# Reading a Binder Edit by Edit: A Helical Minibinder Against a RelE/ParE Family Toxin

The target is a type II toxin-antitoxin system RelE/ParE family toxin from Flavobacterium sp.; the sequence here may be one domain of it. The binder is a small protein of 81 residues.

Target sequence: MRKVNFSETAVKNLEDIKFYLISKWAERIYENFKNKLKENINLIATNPEAFPKSDKNIFKCVLIKQITIFYRFNSTEIQILSLFDTRQNPLKINKIK

Starting binder sequence: SREREIRRRKRLIRRALEEFEEAEFESYEEVIAFLERYMGLFSPETRRLARRLIRAAQRGEPPMYLLLFIAREVLEEALAE

Computed backbone of the complex, before any changes:
């Protein structure tokens, strides 16, 4: 069973989403987001090769429209790299704030 | 019957959710129009959430990816009712 780790970028992505949903909407909406993220991470952990490649050794699993889990893995670990395409302009990420 | 009407409503909401997942939303107005088209299927509570989201979208808030996530939550809540 592979260990799942979040990169600093992925943690930042999640914290920004959490802050907006809790502060502007409701804790319930954030909890639903978290549950959906957990479900998709479990799918990735079950068969990390099942999802499309984004790049060499980087895979993608669509969470919802415009939010995609980018990850890589080896025999012991799965690393969640980001919830957005890191090759894109950082300005798209700034709209989270 | 009441049960038949509930099943019909849920079928229509499932189709709306499928349409939502397949759609490419290019503007806030398109998301607003989508929610308005299906508003009649929502309970009063879910309708209030949808209208709150529409008002935020009319102000250009939140970023599109969060607008889409919350819109999907509205549909999911309607389906669970």
């Amino acid at each position: 069973m592979r260990k799942v780790n979040f990169s600093e970028t992925a943690v930042k992505n999640l914290e920004d989403i959490k802050f907006y949903l809790i502060s502007k909407w409701a804790e319930r909406i954030y909890e639903n987001f978290k549950n959906k993220l957990k479900e998709n991470i479990n799918l990735i952990a079950t068969n990390p090769e099942a999802f499309p490649k984004s790049d060499k050794n980087i895979f993608k699993c669509v969470l919802i429209k415009q939010i995609t889990i980018f990850y890589r893995f080896n025999s012991t670990e799965i690393q969640i790299l980001s919830l957005f395409d890191t090759r894109q302009n950082p300005l798209k990420i700034n709209k989270i704030k | 019957s009441r049960e038949r009407e509930i099943r019909r409503r849920k079928r229509l909401i499932r189709r709306a959710l499928e349409e939502f997942e397949e759609a490419e939303f290019e503007s806030y107005e398109e998301v607003i129009a989508f929610l308005e088209r299906y508003m009649g299927l929502f309970s009063p509570e879910t309708r209030r959430l949808a209208r709150r989201l529409i008002r935020a979208a009319q102000r250009g808030e939140p970023p599109m990816y969060l607008l889409l996530f919350i819109a999907r939550e509205v549909l999911e809540e309607a389906l669970a009712e």

The site lies mostly on target helices, where Ile17, Tyr20, Leu21, Trp25, Ile29 and Phe33 offer nonpolar and aromatic surface, and Lys24, Arg28, Asn32 and Lys36 add charge and polarity. Strand residues Leu63, Ile64 and Ile67 and loop residues Lys65, Gln66 and Phe84 complete it. The binder meets this surface mainly with its helices 3 and 4, while the end of helix 1 and the loop after it sit near Lys65.

Structures and outcomes alike are computed, not measured: each verdict on binding reflects how a structure prediction model judged the interface. The starting design is the first running best, and each mutant is compared with the running best of its moment.

## 1. M64F and E77M

Both edits fall on helix 4. In the running best, binder Met64 packs against target Gln66, and binder Glu77 forms a salt bridge with target Arg28. So if I introduce M64F and E77M together, does predicted binding go down?

Result: Yes, it is predicted to drop, and the running best stays. Phe64 makes only slight contact with target Arg87, and Met77 only grazes Arg28. A likely reason is charge: methionine cannot replace glutamate's salt bridge to an arginine. The edits came together, so their shares are unknown.

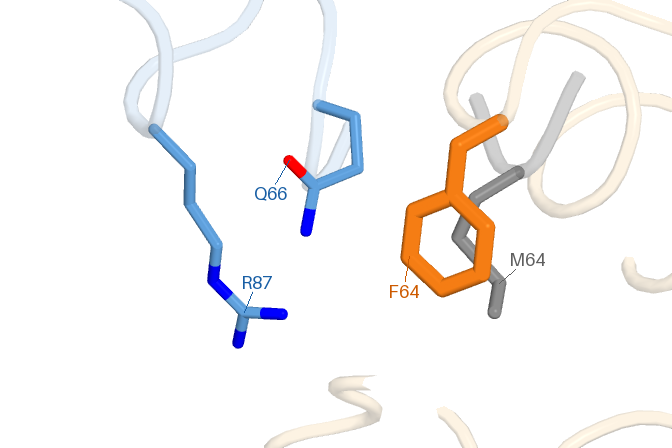
Close-up of M64F near target Gln66 and Arg87, with the old side chain gray, the new one orange and the target's residues blue. Here and below, any dashes link polar atoms that lie close in one sampled model; the text goes by what most predictions agree on, which may be fewer bonds.

## 2. P62Y and I70W

Binder Pro62, in the loop before helix 4, packs on target Tyr20. Binder Ile70, on helix 4, sits against target Leu21 and Trp25. Both edits bring in large aromatic rings. Does the pair P62Y and I70W weaken predicted binding?

Result: Yes, by a large margin in the prediction, so the running best is unchanged. The model no longer places this mutant reliably on the target, so there are no new contacts to interpret. Size is a plausible culprit, since both new side chains are bulkier than the old, but the pair cannot be separated.

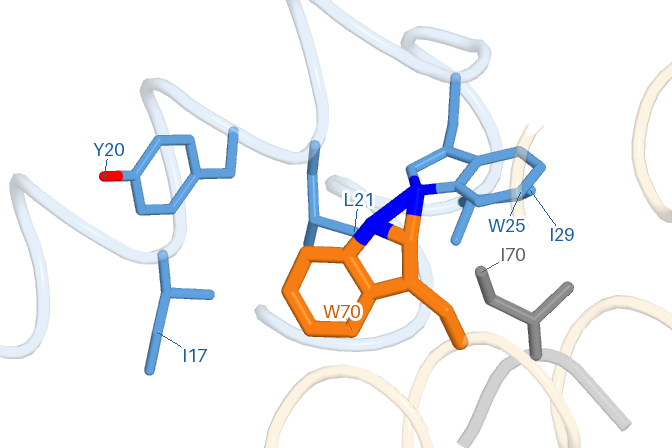
Close-up of I70W with target Ile17, Tyr20, Leu21, Trp25 and Ile29.

## 3. M64R and R72M

Back to binder Met64 and its packing on target Gln66, now with a positive charge going in. Its companion, binder Arg72 on helix 4, has no steady target contact. Would you expect M64R and R72M to loosen this binder's predicted hold on the target?

Result: No, the predicted hold is about the same, and the running best stays. Arg64 packs on target Gln66 and Leu91, and Met72 reaches Ile64. The pose shifts: binder Glu76 gains a salt bridge with target Lys36, while binder Phe69 loses Ile29. Perhaps these gains and losses roughly cancel.

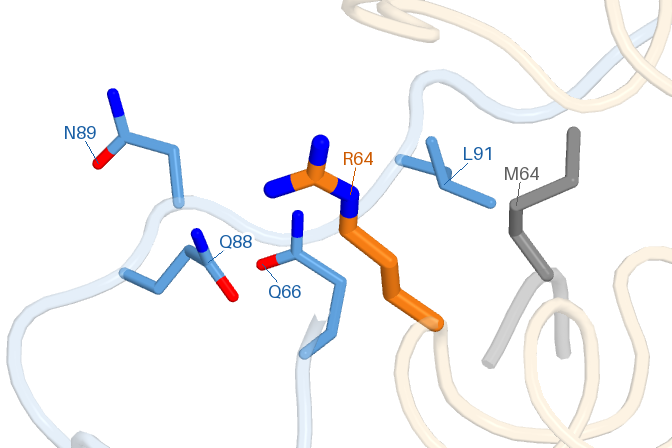
Close-up of M64R with target Gln66, Gln88, Asn89 and Leu91.

## 4. E21N and L66K

Binder Glu21, at the end of helix 1, hydrogen-bonds to target Lys65 through its backbone. Binder Leu66, on helix 4, packs on target Tyr20 and Leu21. Does the E21N and L66K variant outperform the running best at predicted binding?

Result: No, it is predicted to underperform, and the running best stays. Asn21 keeps the backbone hydrogen bond. Lys66 gains a salt bridge with target Asp16 and still packs on Tyr20, but loses Leu21. A charged side chain is probably a poor trade for leucine beside nonpolar neighbours, though E21N may also contribute.

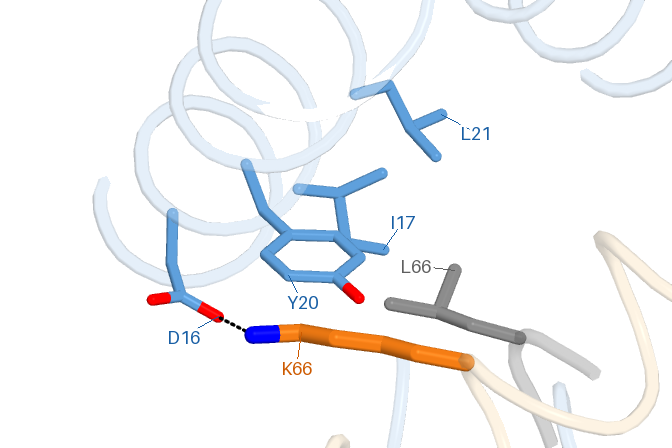
Close-up of L66K with target Asp16, Ile17, Tyr20 and Leu21.

## 5. E73G

This edit stands alone. Binder Glu73, on helix 4, hydrogen-bonds to target Asn32 and packs against it. Glycine has no side chain to do either. Is E73G deleterious to predicted binding of the target?

Result: Yes, deleterious in the prediction, and the running best stays. Gly73 has no steady target contact. Binder Glu76 picks up a salt bridge with target Lys36, yet that does not make up the difference. The simplest inference is that the polar side chain at 73 earns its place.

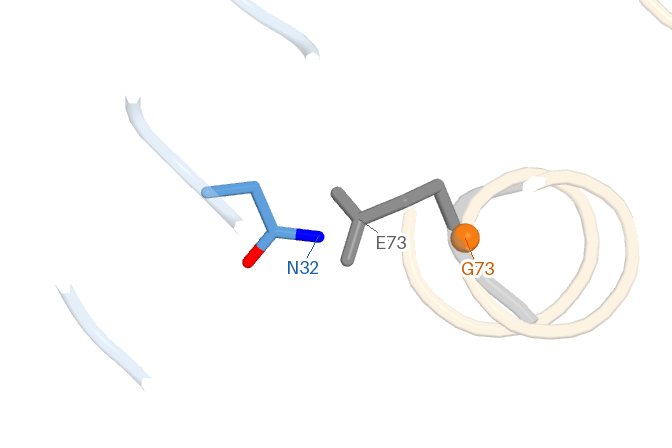
Close-up of E73G beside target Asn32.

## 6. A23R

Binder Ala23 sits in the loop after helix 1. Its contact with the target is a backbone hydrogen bond to Lys65, which the small side chain takes no part in. Does predicted binding survive A23R intact?

Result: Yes, about intact, and the running best stays. Arg23 keeps the same backbone hydrogen bond, and its long side chain finds no target partner. That fits a position where the backbone does the work.

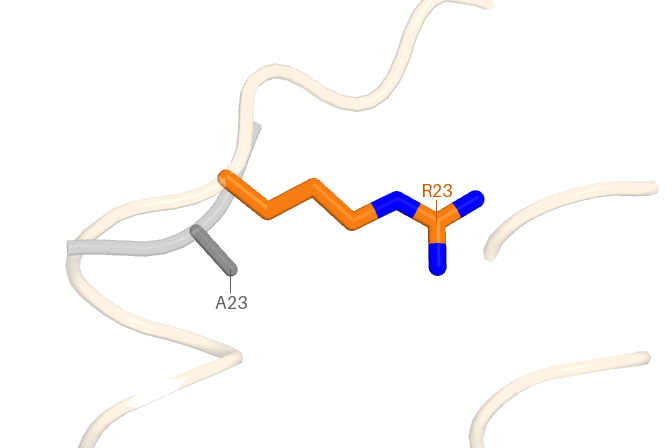
Close-up of A23R, where no target residue is close enough to be drawn.

## 7. Y65P

Binder Tyr65, near the start of helix 4, packs on target Ile17, Gln66, Ile67 and Phe84. Proline is smaller and more rigid, and has no aromatic ring. So if I introduce Y65P, does predicted binding go down?

Result: No, it is predicted to go up, and Y65P is carried into the running best. Pro65 still packs on target Gln66, Ile67 and Phe84, giving up Ile17. Binder Phe20 gains a backbone hydrogen bond to Lys65, and binder Pro63 reaches target Ile96. Proline's rigidity may help hold this stretch in a suitable shape.

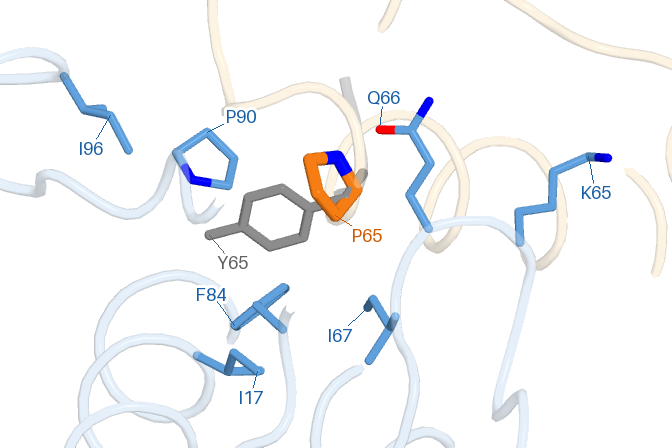
Close-up of Y65P with target Ile17, Lys65, Gln66, Ile67, Phe84, Pro90 and Ile96.

## 8. P65I

The same position again. Binder Pro65 now packs on target Gln66, Ile67 and Phe84. Isoleucine is also nonpolar, but more flexible. Does P65I weaken predicted binding?

Result: Yes, it is predicted to, and the running best keeps Pro65. Ile65 packs on the same three target residues, so its own contacts do not explain the loss. Nearby, binder Met64 lets go of Gln66 and binder Phe69 of Leu21. The result is consistent with rigidity mattering here, though that remains an inference.

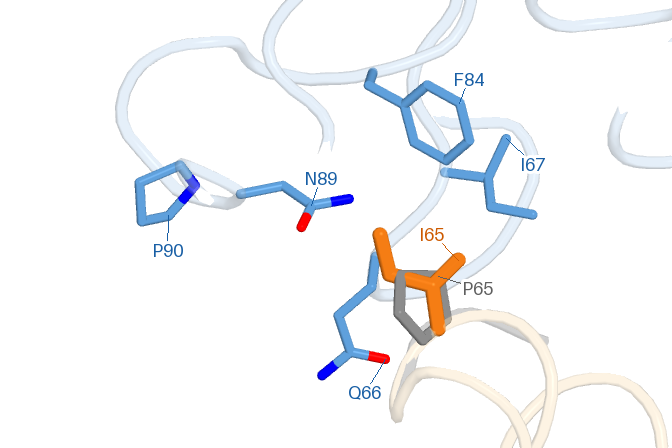
Close-up of P65I with target Gln66, Ile67, Phe84, Asn89 and Pro90.

## 9. E21D and L49E

Binder Glu21 offers its backbone to target Lys65. Binder Leu49, on helix 3, packs on target Trp25, so L49E trades a nonpolar side chain for a negative one. Would you expect E21D and L49E to loosen the binder's predicted hold?

Result: No, the prediction is that they tighten it, and both edits join the running best. Asp21 keeps the backbone hydrogen bond. Glu49 forms a salt bridge with target Arg28, a sensible match of opposite charges. Binder Arg52 also adds a side-chain hydrogen bond to the backbone of Trp25. The credit belongs to the pair, since neither edit was tried alone.

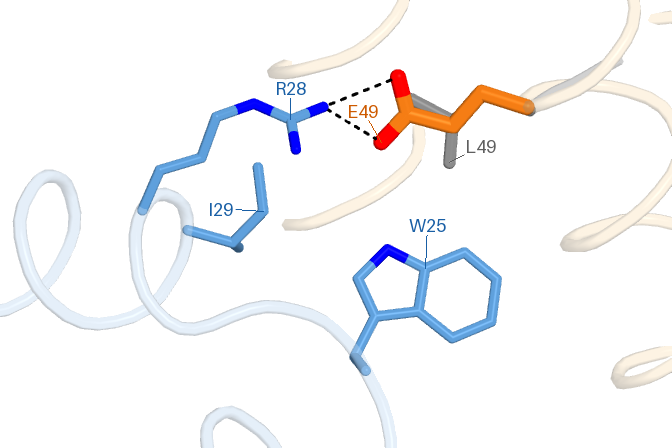
Close-up of L49E with target Trp25, Arg28 and Ile29.

## 10. D21E and I70S

D21E restores the original glutamate, at a position that bonds to target Lys65 through its backbone. I70S puts a small polar side chain where binder Ile70 packs on target Leu21 and Trp25. Does the D21E and I70S variant outperform the running best at predicted binding?

Result: No, it is predicted to fall far short, and the running best stays. The model finds no dependable placement, so the new contacts cannot be read. Serine is too small and polar to replace isoleucine's nonpolar packing, which may be the reason, but D21E came along too.

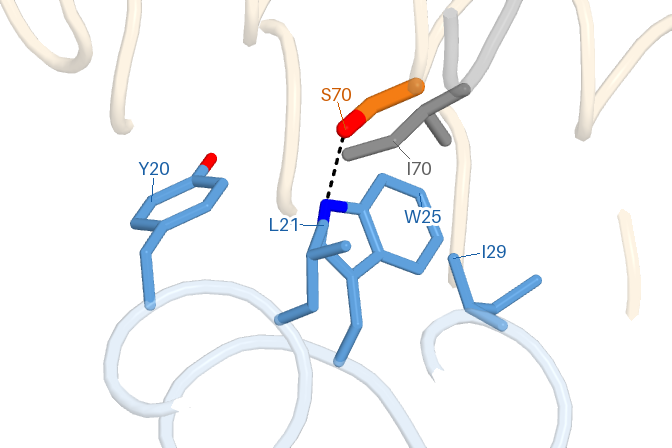
Close-up of I70S with target Tyr20, Leu21, Trp25 and Ile29.

## 11. R52I and L53M

These neighbours sit on helix 3. The side chain of binder Arg52 hydrogen-bonds to the backbone of target Lys24 and Trp25 and packs on Trp25, which binder Leu53 also packs against. Is the combination of R52I and L53M deleterious to predicted binding of the target?

Result: Yes, strongly deleterious in the prediction, and the running best stays. Ile52 and Met53 both still pack on Trp25, but isoleucine's side chain cannot form hydrogen bonds, so those to Lys24 and Trp25 are gone. That loss probably matters; how much L53M adds is unknown.

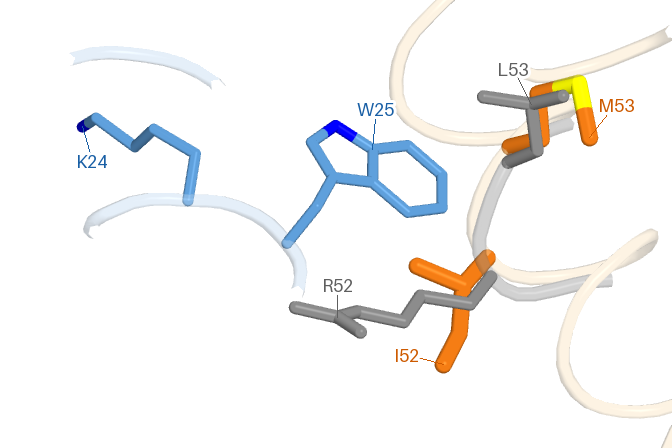
Close-up of R52I and L53M with target Lys24 and Trp25.

## 12. R52Q and L66V

Binder Arg52 returns with its hydrogen bonds to the backbone of target Lys24 and Trp25, this time facing a polar replacement. Binder Leu66 now packs on target Ile17 and Tyr20. Does predicted binding survive R52Q and L66V intact?

Result: No, it is predicted to weaken greatly, and the running best stays. Gln52 keeps the bond to Lys24 but not the one to Trp25. Val66 keeps Tyr20 but not Ile17. Both new side chains are shorter, which may explain the lost reach, though these modest changes do not fully account for so large a fall.

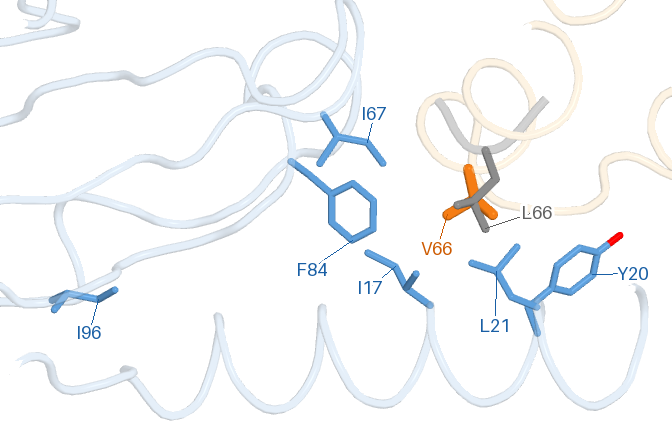
Close-up of L66V with target Ile17, Tyr20, Leu21, Ile67, Phe84 and Ile96.

## 13. F25M and E49P

Binder Phe25, in the loop after helix 1, packs on target Lys65. Binder Glu49, on helix 3, holds its salt bridge with target Arg28. So if I introduce F25M and E49P, does predicted binding go down?

Result: Yes, it is predicted to drop sharply, and the running best stays. Met25 makes only faint contact with target Gln66, and Pro49 little more with Trp25. Proline cannot form the salt bridge to Arg28, a likely part of the loss, but F25M was not tested apart from it.

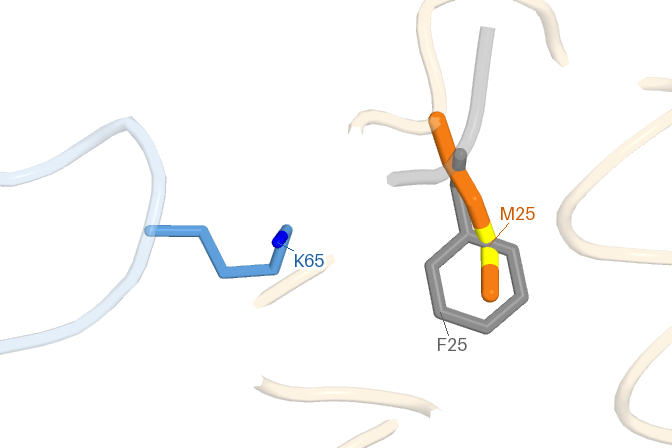
Close-up of F25M beside target Lys65.

## 14. R52E and A56R

Binder Arg52 still hydrogen-bonds to the backbone of target Lys24 and Trp25, and R52E reverses its charge. Binder Ala56, further along helix 3, hardly meets Trp25, and A56R gives it a long, positive side chain. Do R52E and A56R weaken predicted binding?

Result: No, the pair is predicted to strengthen it, and both edits are carried forward. Glu52 still packs on Trp25. Arg56 hydrogen-bonds to target Tyr20 and to the backbone of Lys24, and packs on Trp25, where binder Glu49 now packs too. Arg56 probably takes over much of what Arg52 did, but only the pair was tested.

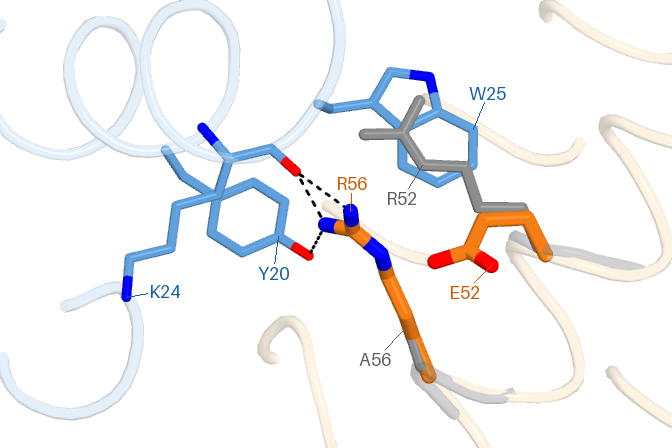
Close-up of R52E and A56R with target Tyr20, Lys24 and Trp25.

## 15. E73L and E76L

Binder Glu73 now packs on target Ile29 and Asn32, hydrogen-bonds to Asn32 and forms a salt bridge with Lys36. Binder Glu76, also on helix 4, has no steady target contact. Would you expect E73L and E76L to loosen the predicted hold?

Result: Yes, it is predicted to loosen severely, and the running best stays. The model cannot settle on a placement, so no replacement contacts can be read. Leucine can neither pair with Lys36's charge nor hydrogen-bond through its side chain, a likely cost at 73; the effect of E76L is not isolated.

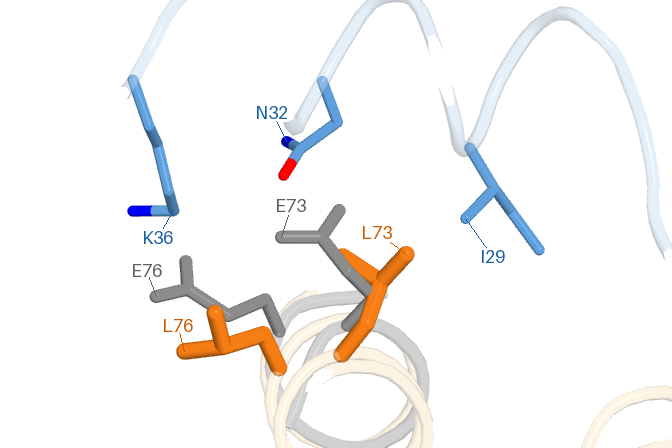
Close-up of E73L and E76L with target Ile29, Asn32 and Lys36.

## 16. I70Y and E76H

Binder Ile70 now packs on target Tyr20, Leu21 and Trp25. I70Y offers a larger ring with a polar end. Binder Glu76 again has no steady target contact to lose. Does the I70Y and E76H variant outperform the running best at predicted binding?

Result: No, it is predicted to do far worse, and the running best stays. Once more the placement is too uncertain to read contacts from. Tyrosine may simply be too large for the space isoleucine fills, although E76H could share the blame.

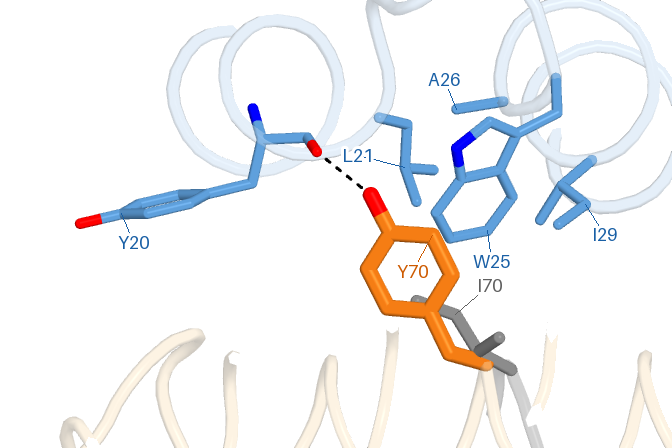
Close-up of I70Y with target Tyr20, Leu21, Trp25, Ala26 and Ile29.

## 17. A23Y and L53V

Binder Ala23 holds target Lys65 through its backbone, and binder Leu53 packs on target Trp25. One edit adds a large ring; the other trims a nonpolar side chain. Are A23Y and L53V deleterious to predicted binding?

Result: Yes, severely so in the prediction, and the running best stays. Tyr23 keeps the backbone hydrogen bond and Val53 still packs on Trp25. Around them, binder Glu49 loses its packing on Trp25, and binder Phe69 loses target Leu63 and Ile67. Valine's smaller size may leave Trp25 less well covered, but the contacts do not settle which edit does the harm.

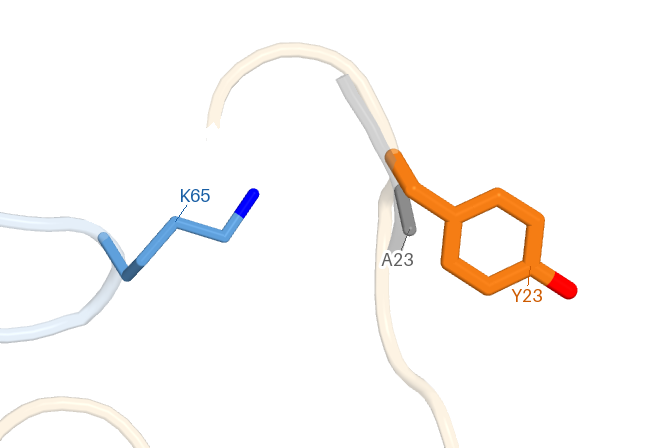
Close-up of A23Y beside target Lys65.

## The overall best

The overall best is the mutant from question 14. It carries E21D, L49E, R52E, A56R and Y65P, and is predicted to bind far better than the starting design.

Final binder sequence: SREREIRRRKRLIRRALEEFDEAEFESYEEVIAFLERYMGLFSPETRREARELIRRAQRGEPPMPLLLFIAREVLEEALAE

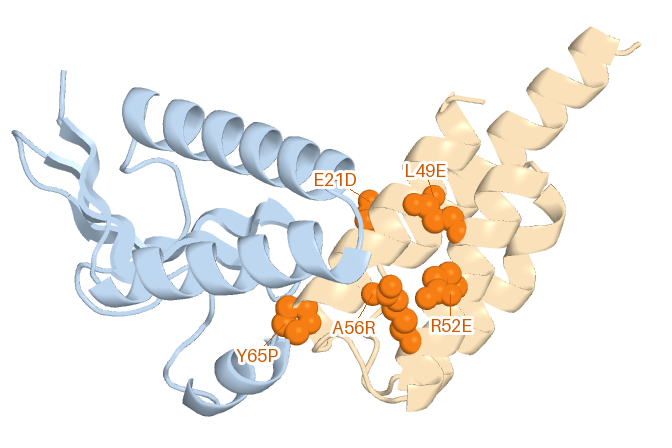
The whole final complex, with the target pale blue, the binder pale orange and the side chains that differ from the start shown as orange spheres.

## What this target wants from a binder

The predictions favor a helix 3 that surrounds target Trp25 while answering the charges and polar groups near it. Glutamate at 49 suits Arg28, leucine at 53 is the safest choice tried, and arginine at 56 reaches Tyr20 and the backbone of Lys24. Glutamate at 52 is favored only alongside that Arg56; without it, isoleucine and glutamine at 52 both appeared in much weaker mutants.

On helix 4, they favor medium-sized nonpolar side chains facing Tyr20, Leu21 and Trp25: leucine at 66 and isoleucine at 70. Tryptophan, tyrosine and serine at 70 all accompanied large predicted losses, though never alone. Glutamate at 73 suits Asn32 and Lys36, and its loss to glycine hurt by itself. Proline is favored at 65, over both tyrosine and isoleucine, but not at 49, where it came with another edit.

Near Lys65, the backbone at 21 and 23 makes the contact, so side chains there seem to matter less: arginine at 23 changed little. Avoid, above all, removing a charge partner or resizing a nonpolar side chain that already fits.